# Antibody variants against a mycobacterial DUF2795 protein

The target is a DUF2795 domain-containing protein from Mycobacterium, possibly just one domain of it.

Target sequence: MIASTTEGRLRRCLKGLRFPANREDLVAAAIDNGCDQGTVDALRDMAPVTYVNLRQVLASITIVDTPAGDASVLSRDDGDADDTVN

The site combines helical patches around E24 and R44, the loop from A47 to V49, and an aspartate-rich tail. The binder is an antibody Fv, numbered sequentially along each chain. Binder residues are labelled VH or VL, and unlabelled residues are the target's.

Starting design: VH: EVQLVESGGGLVQPGGSLRLSCAASGFTFSSHSMNWVRQAPGKGLEWVSYINPNGVVTYYADSVKGRFTISRDNAKNSLYLQMNSLRAEDTAVYYCARRRRVAVGDYSYSVFAYWGQGTLVTVSS VL: DIVMTQSPLSLPVTPGEPASISCRSSQSVLLRNGNSLLDWYLQKPGQSPQLLIYLASNRASGVPDRFSGSGSGTDFTLKISRVEAEDVGVYYCMQSYNGYTFGQGTRLEIK

Modelled complex:
Amino acid sequence: MIASTTEGRLRRCLKGLRFPANREDLVAAAIDNGCDQGTVDALRDMAPVTYVNLRQVLASITIVDTPAGDASVLSRDDGDADDTVN
Amino acid sequence: EVQLVESGGGLVQPGGSLRLSCAASGFTFSSHSMNWVRQAPGKGLEWVSYINPNGVVTYYADSVKGRFTISRDNAKNSLYLQMNSLRAEDTAVYYCARRRRVAVGDYSYSVFAYWGQGTLVTVSS
Amino acid sequence: DIVMTQSPLSLPVTPGEPASISCRSSQSVLLRNGNSLLDWYLQKPGQSPQLLIYLASNRASGVPDRFSGSGSGTDFTLKISRVEAEDVGVYYCMQSYNGYTFGQGTRLEIK
Repeated sequence: MIASTTEGRLRRCLKGLRFPANREDLVAAAIDNGCDQGTVDALRDMAPVTYVNLRQVLASITIVDTPAGDASVLSRDDGDADDTVN
Repeated sequence: EVQLVESGGGLVQPGGSLRLSCAASGFTFSSHSMNWVRQAPGKGLEWVSYINPNGVVTYYADSVKGRFTISRDNAKNSLYLQMNSLRAEDTAVYYCARRRRVAVGDYSYSVFAYWGQGTLVTVSS
Repeated sequence: DIVMTQSPLSLPVTPGEPASISCRSSQSVLLRNGNSLLDWYLQKPGQSPQLLIYLASNRASGVPDRFSGSGSGTDFTLKISRVEAEDVGVYYCMQSYNGYTFGQGTRLEIK
């Protein structure tokens, strides 16, 4: 599955973050803000590089256009089965 | 079944140009970031370039920045690498690679799970 | 930049005996949740790389249980409990904490 988020959810998840920030800084900020797992996973799917502003993050992350307040949508790959290790 | 097939490799002189292609099938190409990774003969792997799903964001290894351009055509399920100002040290097998999401408990991570068979680029006089 | 250093670079092994490959990162690749962003790949002769281990210790689907990974932070080990002929190839560790960086590779050969 491919993770996704909404623009509104992402902005809330990254509230207070200072740029520049690498992917792990973004993930840490989202976790610290109590963000949904879908948004955290979508951040983890991005390239592990340094982002210079929120606009660059929004361009890099998988965005779905859903109403505010909806649960995050788990994306999936049509040709894949995810490997899950528990 | 995910398939990635590279093409466009060949012999080229230093300073020349070459365009590599990667044909993707068996998955929704437009939903995935794509990468090029290369391997010089008898040497290890080197990541070359990244492009995000909509093609707006790209990254390059320092060794190729300014000379190579990654692009994609999502309508054609194709990934490209335009290589300009080629040098002998660019001689390598070039792989296109796609990440796959994996999970450990609630944590999600992406790994290079799908690789093409590679296309050989030889830069020599 | 995170440099990945593998040891040994060449590893001749008698079939049926164990093998151990070390990978060291120049900076920690450890996440707050305890996972390390360290993967292992195998490239068999004439083939494309294939994933073996992800997040230091998790076997990818279809990888035999004679392969195991361990370590955290900066020091990682891939072990093969009983080497078989099909295990010949070059083993690479890779970090994805900051950029993508592969180790130099460890060539496993049957002697």

Every structure and binding outcome here is computed, not measured.

## 1. VH A103G

In CDR-H3, VH A103 forms a backbone hydrogen bond with V85. What happens without its methyl group?

Result: Predicted binding is essentially unchanged, and the starting design remains the running best. The binder repositions and glycine makes no lasting contact, so that bond seems dispensable.

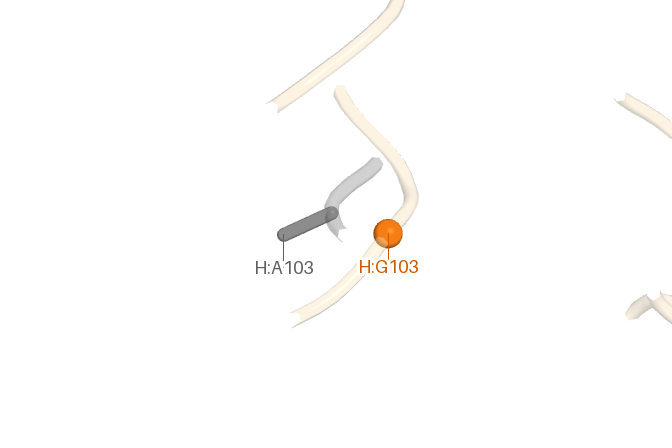
VH A103G, with the old binder overlaid on the new pose and no target residue near enough to draw; close-ups show old side chains gray, new ones orange and target residues blue. In every panel, a dashed line is a polar contact in that particular model; the text goes by what most predictions agree on, which may be fewer bonds.

## 2. VL S96D

VL S96, in CDR-L3, only grazes R23 and P48. How does aspartate compare?

Result: The change is predicted to strengthen binding greatly and is carried forward. Aspartate forms a salt bridge and a backbone hydrogen bond with R23 and rests against P48, while VH R99 loses its bond to the D45 backbone. Closer engagement of R23 and P48 plausibly helps, though charge need not be the whole explanation.

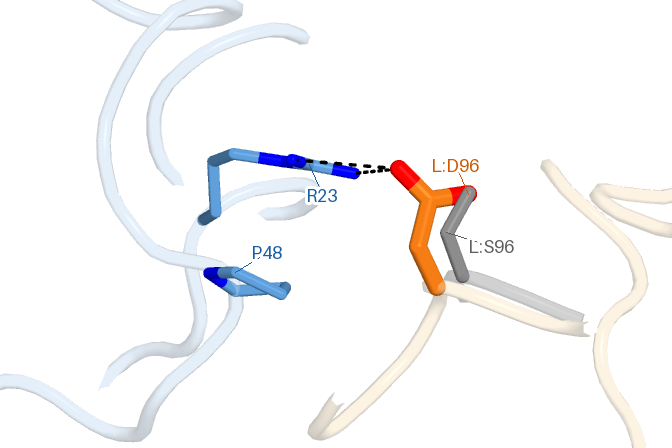
VL S96D beside R23 and P48.

## 3. VH Y59K

The ring of VH Y59, in CDR-H2, lies against A47 and V49. What does lysine do here?

Result: The variant underperforms the running best in silico. Lysine keeps V49 and hydrogen-bonds to Q56 and the T50 backbone, but loses A47. The binder also moves, and VH R100 leaves D80. Polar bonds apparently cannot replace a broad ring on this nonpolar patch.

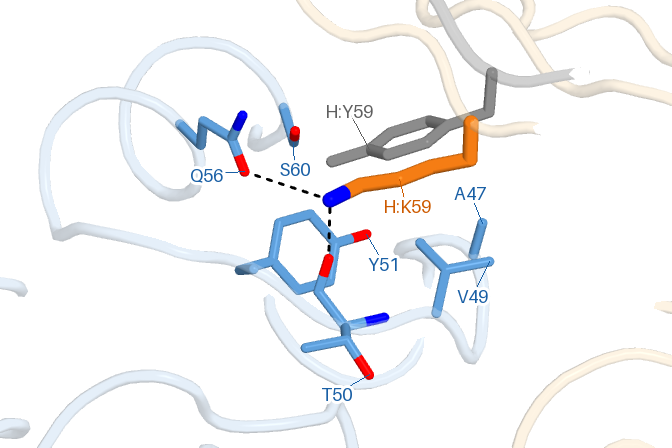
VH Y59K with A47, V49, T50 and Q56.

## 4. VL R32P/D96P

VL R32, in CDR-L1, touches A28 and forms a salt bridge with D32, while VL D96 engages R23 and P48. What if both become proline?

Result: By the model, this variant is far less likely to bind. Both salt bridges vanish and the binder resettles, with VL P96 keeping only the backbone bond to R23. Lost charge pairing or constrained loops could be responsible, and the two changes' shares are unknown.

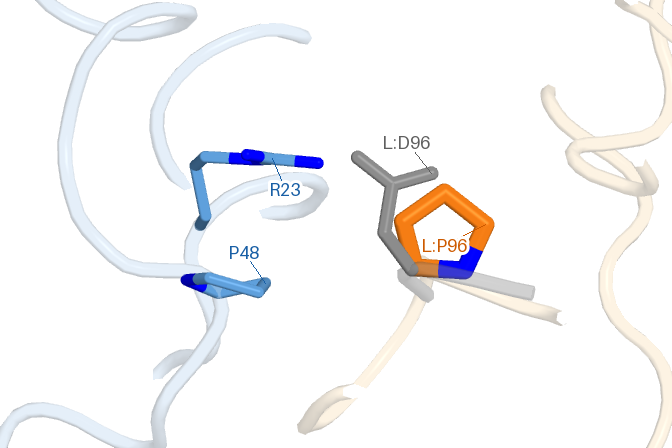
VL D96P beside R23 and P48.

## 5. VL R32S

How does serine alone compare with VL R32 at A28 and D32?

Result: It is predicted to weaken binding. Serine holds neither residue, probably because it lacks arginine's reach and charge. Elsewhere, VH R101 loses its salt bridge to D45, and new VH contacts with I2 and D78 do not compensate.

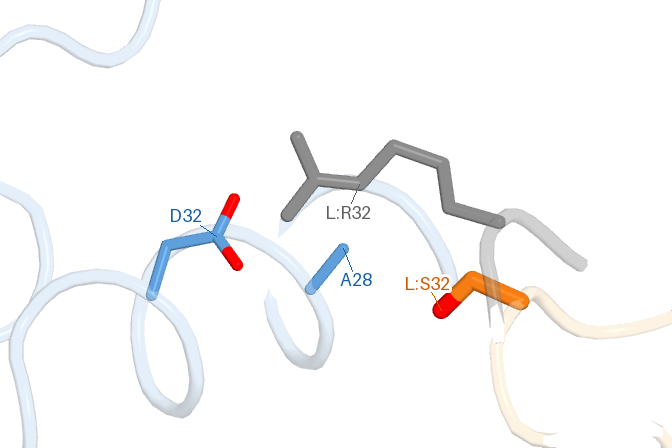
VL R32S with A28 and D32.

## 6. VH Y59N

What if asparagine replaces the VH Y59 ring over A47 and V49?

Result: The model rates binding as less likely. Asparagine merely brushes A47, and VH V57 loses contact with A59. Like lysine, it seems to cover this patch less well than tyrosine.

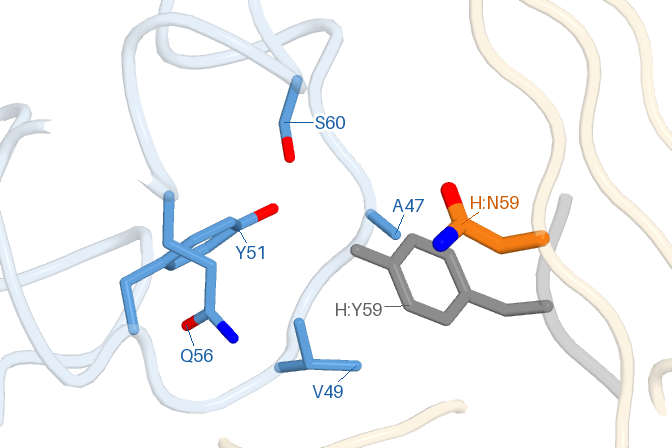
VH Y59N near A47 and V49.

## 7. VL Y97I

VL Y97, in CDR-L3, leans against E24. How does isoleucine fare?

Result: In silico, it underperforms the running best. Isoleucine still touches E24, so the contacts do not explain the drop. A flat ring may simply fit better than a branched chain.

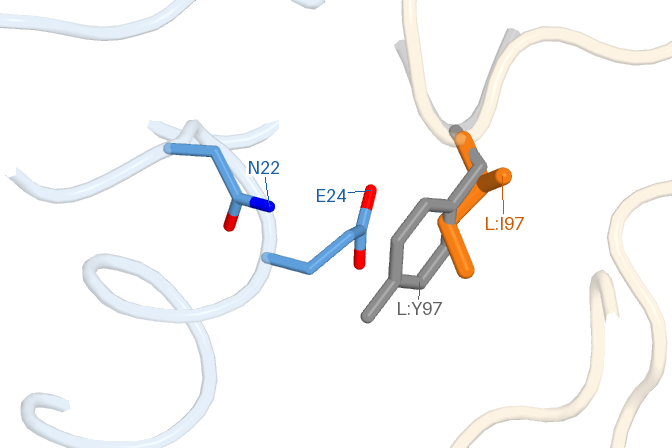
VL Y97I with N22 and E24.

## 8. VL G99F

VL G99, in CDR-L3, makes a backbone hydrogen bond with P48. What does adding a phenyl ring do?

Result: The variant is predicted to weaken binding sharply. The model finds no reliable placement for the binder, so new contacts cannot be read. This close approach may leave no room for a ring, or may need glycine's backbone freedom.

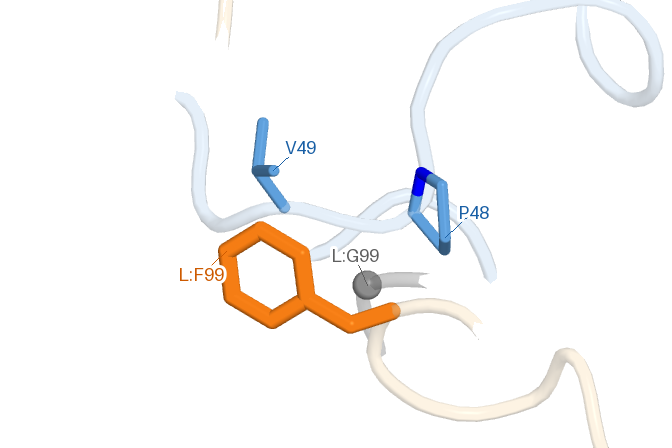
VL G99F near P48 and V49.

## 9. VL R32V

What happens when valine takes over from VL R32 beside A28 and D32?

Result: Binding becomes far less likely, by the model. Valine keeps neither contact, again suggesting a need for a long, positive side chain. The contacts leave open why it fares worse than serine.

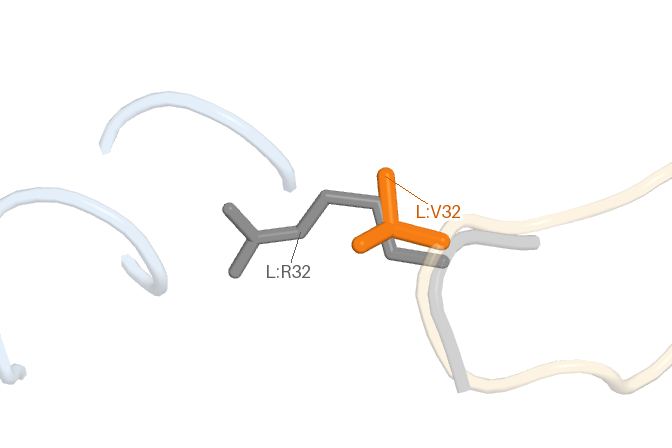
VL R32V, with the old binder overlaid on the new pose and no target residue near enough to draw.

## 10. VH V102A/S110Y

In CDR-H3, VH V102 rests against D83 and VH S110 skims D45. What follows from shrinking the first and enlarging the second?

Result: The pair outperforms the running best in silico, and both changes are kept. Tyrosine lies against R44 and D45, while alanine hardly reaches D83. VH R99 replaces VH R101 as the salt-bridge partner of D45, and VH A103 gains a backbone bond to D83. Added coverage of the helix could explain the gain, but neither change is tested alone.

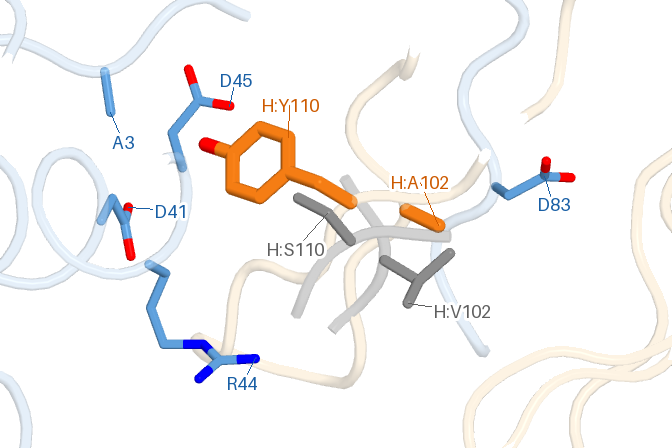
VH V102A/S110Y with R44, D45 and D83.

## 11. VH Y50L

VH Y50, in CDR-H2, sits against A47. How does leucine compare?

Result: The model predicts weaker binding. Leucine still meets A47, but VH Y59 switches its hydrogen bond from Q56 to S60. The original ring may help position its neighbour.

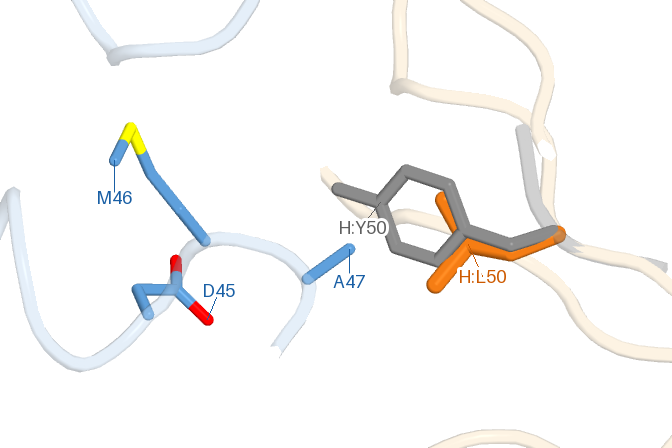
VH Y50L beside M46 and A47.

## 12. VH V104L / VL D96K

VH V104, in CDR-H3, touches V85, and VL D96 pairs with R23 and contacts P48. What do leucine and a charge reversal do together?

Result: Predicted binding stays about level, so the running best stands. Leucine loses V85, and lysine retains only the backbone bond to R23. Hydrogen bonds from VH T28 to D77 and VH R98 to D78 appear as others disappear. These may offset the losses, but the R23 salt bridge does not look indispensable.

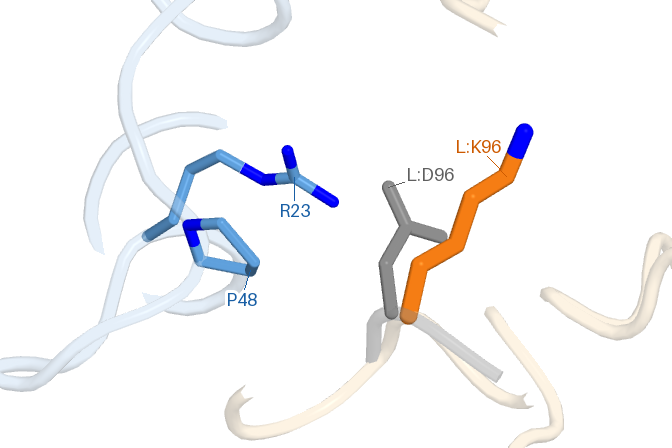
VL D96K beside R23 and P48.

## 13. VL Y54N

The framework residue VL Y54 touches D83 and hydrogen-bonds to its backbone. What does asparagine change?

Result: The variant performs much like the running best in silico and is not kept. Asparagine loses D83, while VH gains bonds to the D77 and D78 backbones. The tail seems to accept alternative contacts.

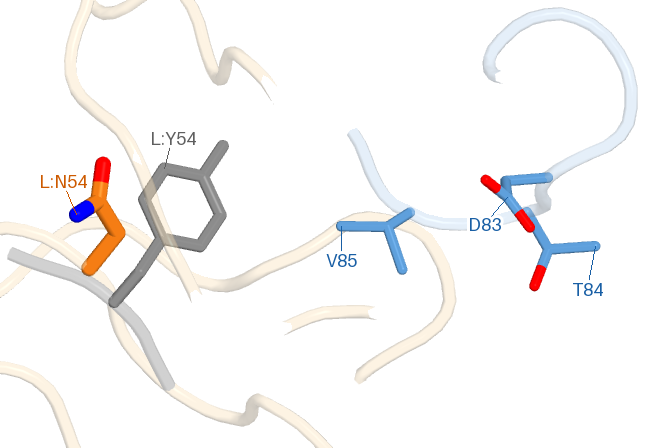
VL Y54N near D83, T84 and V85.

## 14. VL L37Y

VL L37, in CDR-L1, lies against E24. What is the effect of tyrosine?

Result: It is predicted to weaken binding. Tyrosine adds a hydrogen bond to E24, but VL D96 loses its R23 salt bridge and P48 contact, and VH S108 loses its bond to R44. The larger ring may unsettle neighbouring contacts.

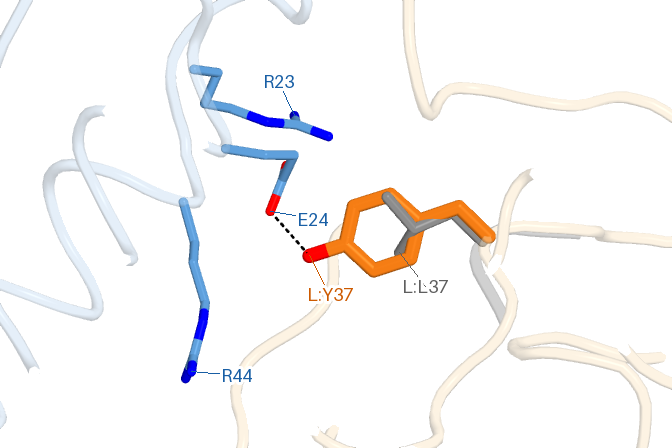
VL L37Y with R23, E24 and R44.

## 15. VH H32Y / VL S61F

VH H32, in CDR-H1, touches I2, and the backbone of VL S61, in CDR-L2, bonds to D83. How do tyrosine and phenylalanine fare?

Result: By the model, binding is about as likely as before, and neither change is kept. Both old contacts persist. Tyrosine adds a hydrogen bond to D78 and phenylalanine meets A81, while VH S108 loses its bond to R44. Extra tail contacts may be worth little.

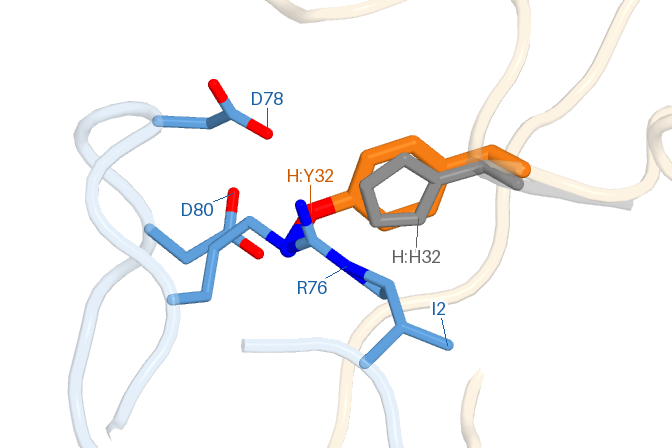
VH H32Y with I2 and D78.

## 16. VL N33E

VL N33, in CDR-L1, has no consistent contact with the target. What does glutamate do there?

Result: The change is predicted to strengthen binding and is kept. Glutamate forms a salt bridge with R44, probably helped by its extra length and negative charge. CDR-H3 also adjusts, with VH Y107 moving from R44 to I31 and VH Y109 meeting R44.

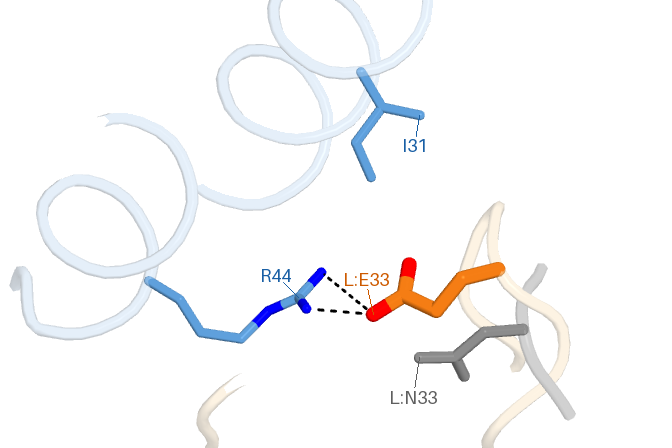
VL N33E with I31 and R44.

## What this target wants

The overall best design carries VH V102A/S110Y and VL N33E/S96D. It far outperforms the starting design in silico, with a confidently predicted interface.

Final design: VH: EVQLVESGGGLVQPGGSLRLSCAASGFTFSSHSMNWVRQAPGKGLEWVSYINPNGVVTYYADSVKGRFTISRDNAKNSLYLQMNSLRAEDTAVYYCARRRRAAVGDYSYYVFAYWGQGTLVTVSS VL: DIVMTQSPLSLPVTPGEPASISCRSSQSVLLREGNSLLDWYLQKPGQSPQLLIYLASNRASGVPDRFSGSGSGTDFTLKISRVEAEDVGVYYCMQDYNGYTFGQGTRLEIK

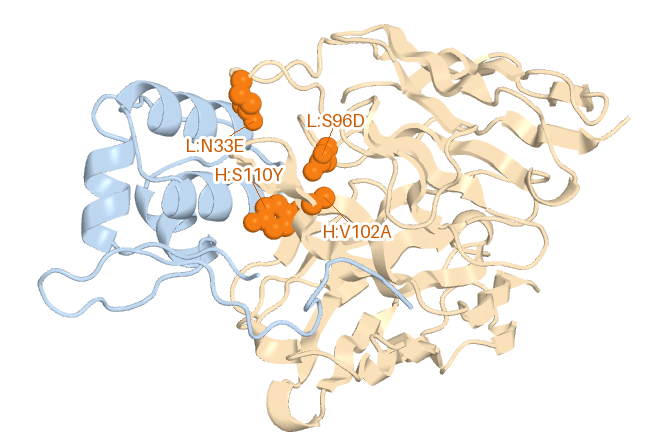
The final complex, with the target pale blue, the binder pale orange and side chains that differ from the start as orange spheres.

The predictions favor charge pairing along the helices: arginine at VL 32 for D32, and glutamate at VL 33 for R44. Aspartate at VL 96, facing R23, is strongly favored over serine, although the level outcome with lysine in a double variant leaves the role of its charge uncertain.

They also favor tyrosines at VH 50 and VH 59 over the A47–V49 loop, and at VL 97 against E24. Tyrosine at VH 110 suits R44 and D45, though its support comes only from a paired change.

The predictions argue against shortening VL R32, replacing the tyrosines at VH 50, VH 59 or VL 97, or putting rings in place of VL G99 and VL L37. Contacts with the far end of the tail appear more interchangeable, and adding or removing them makes little predicted difference on its own.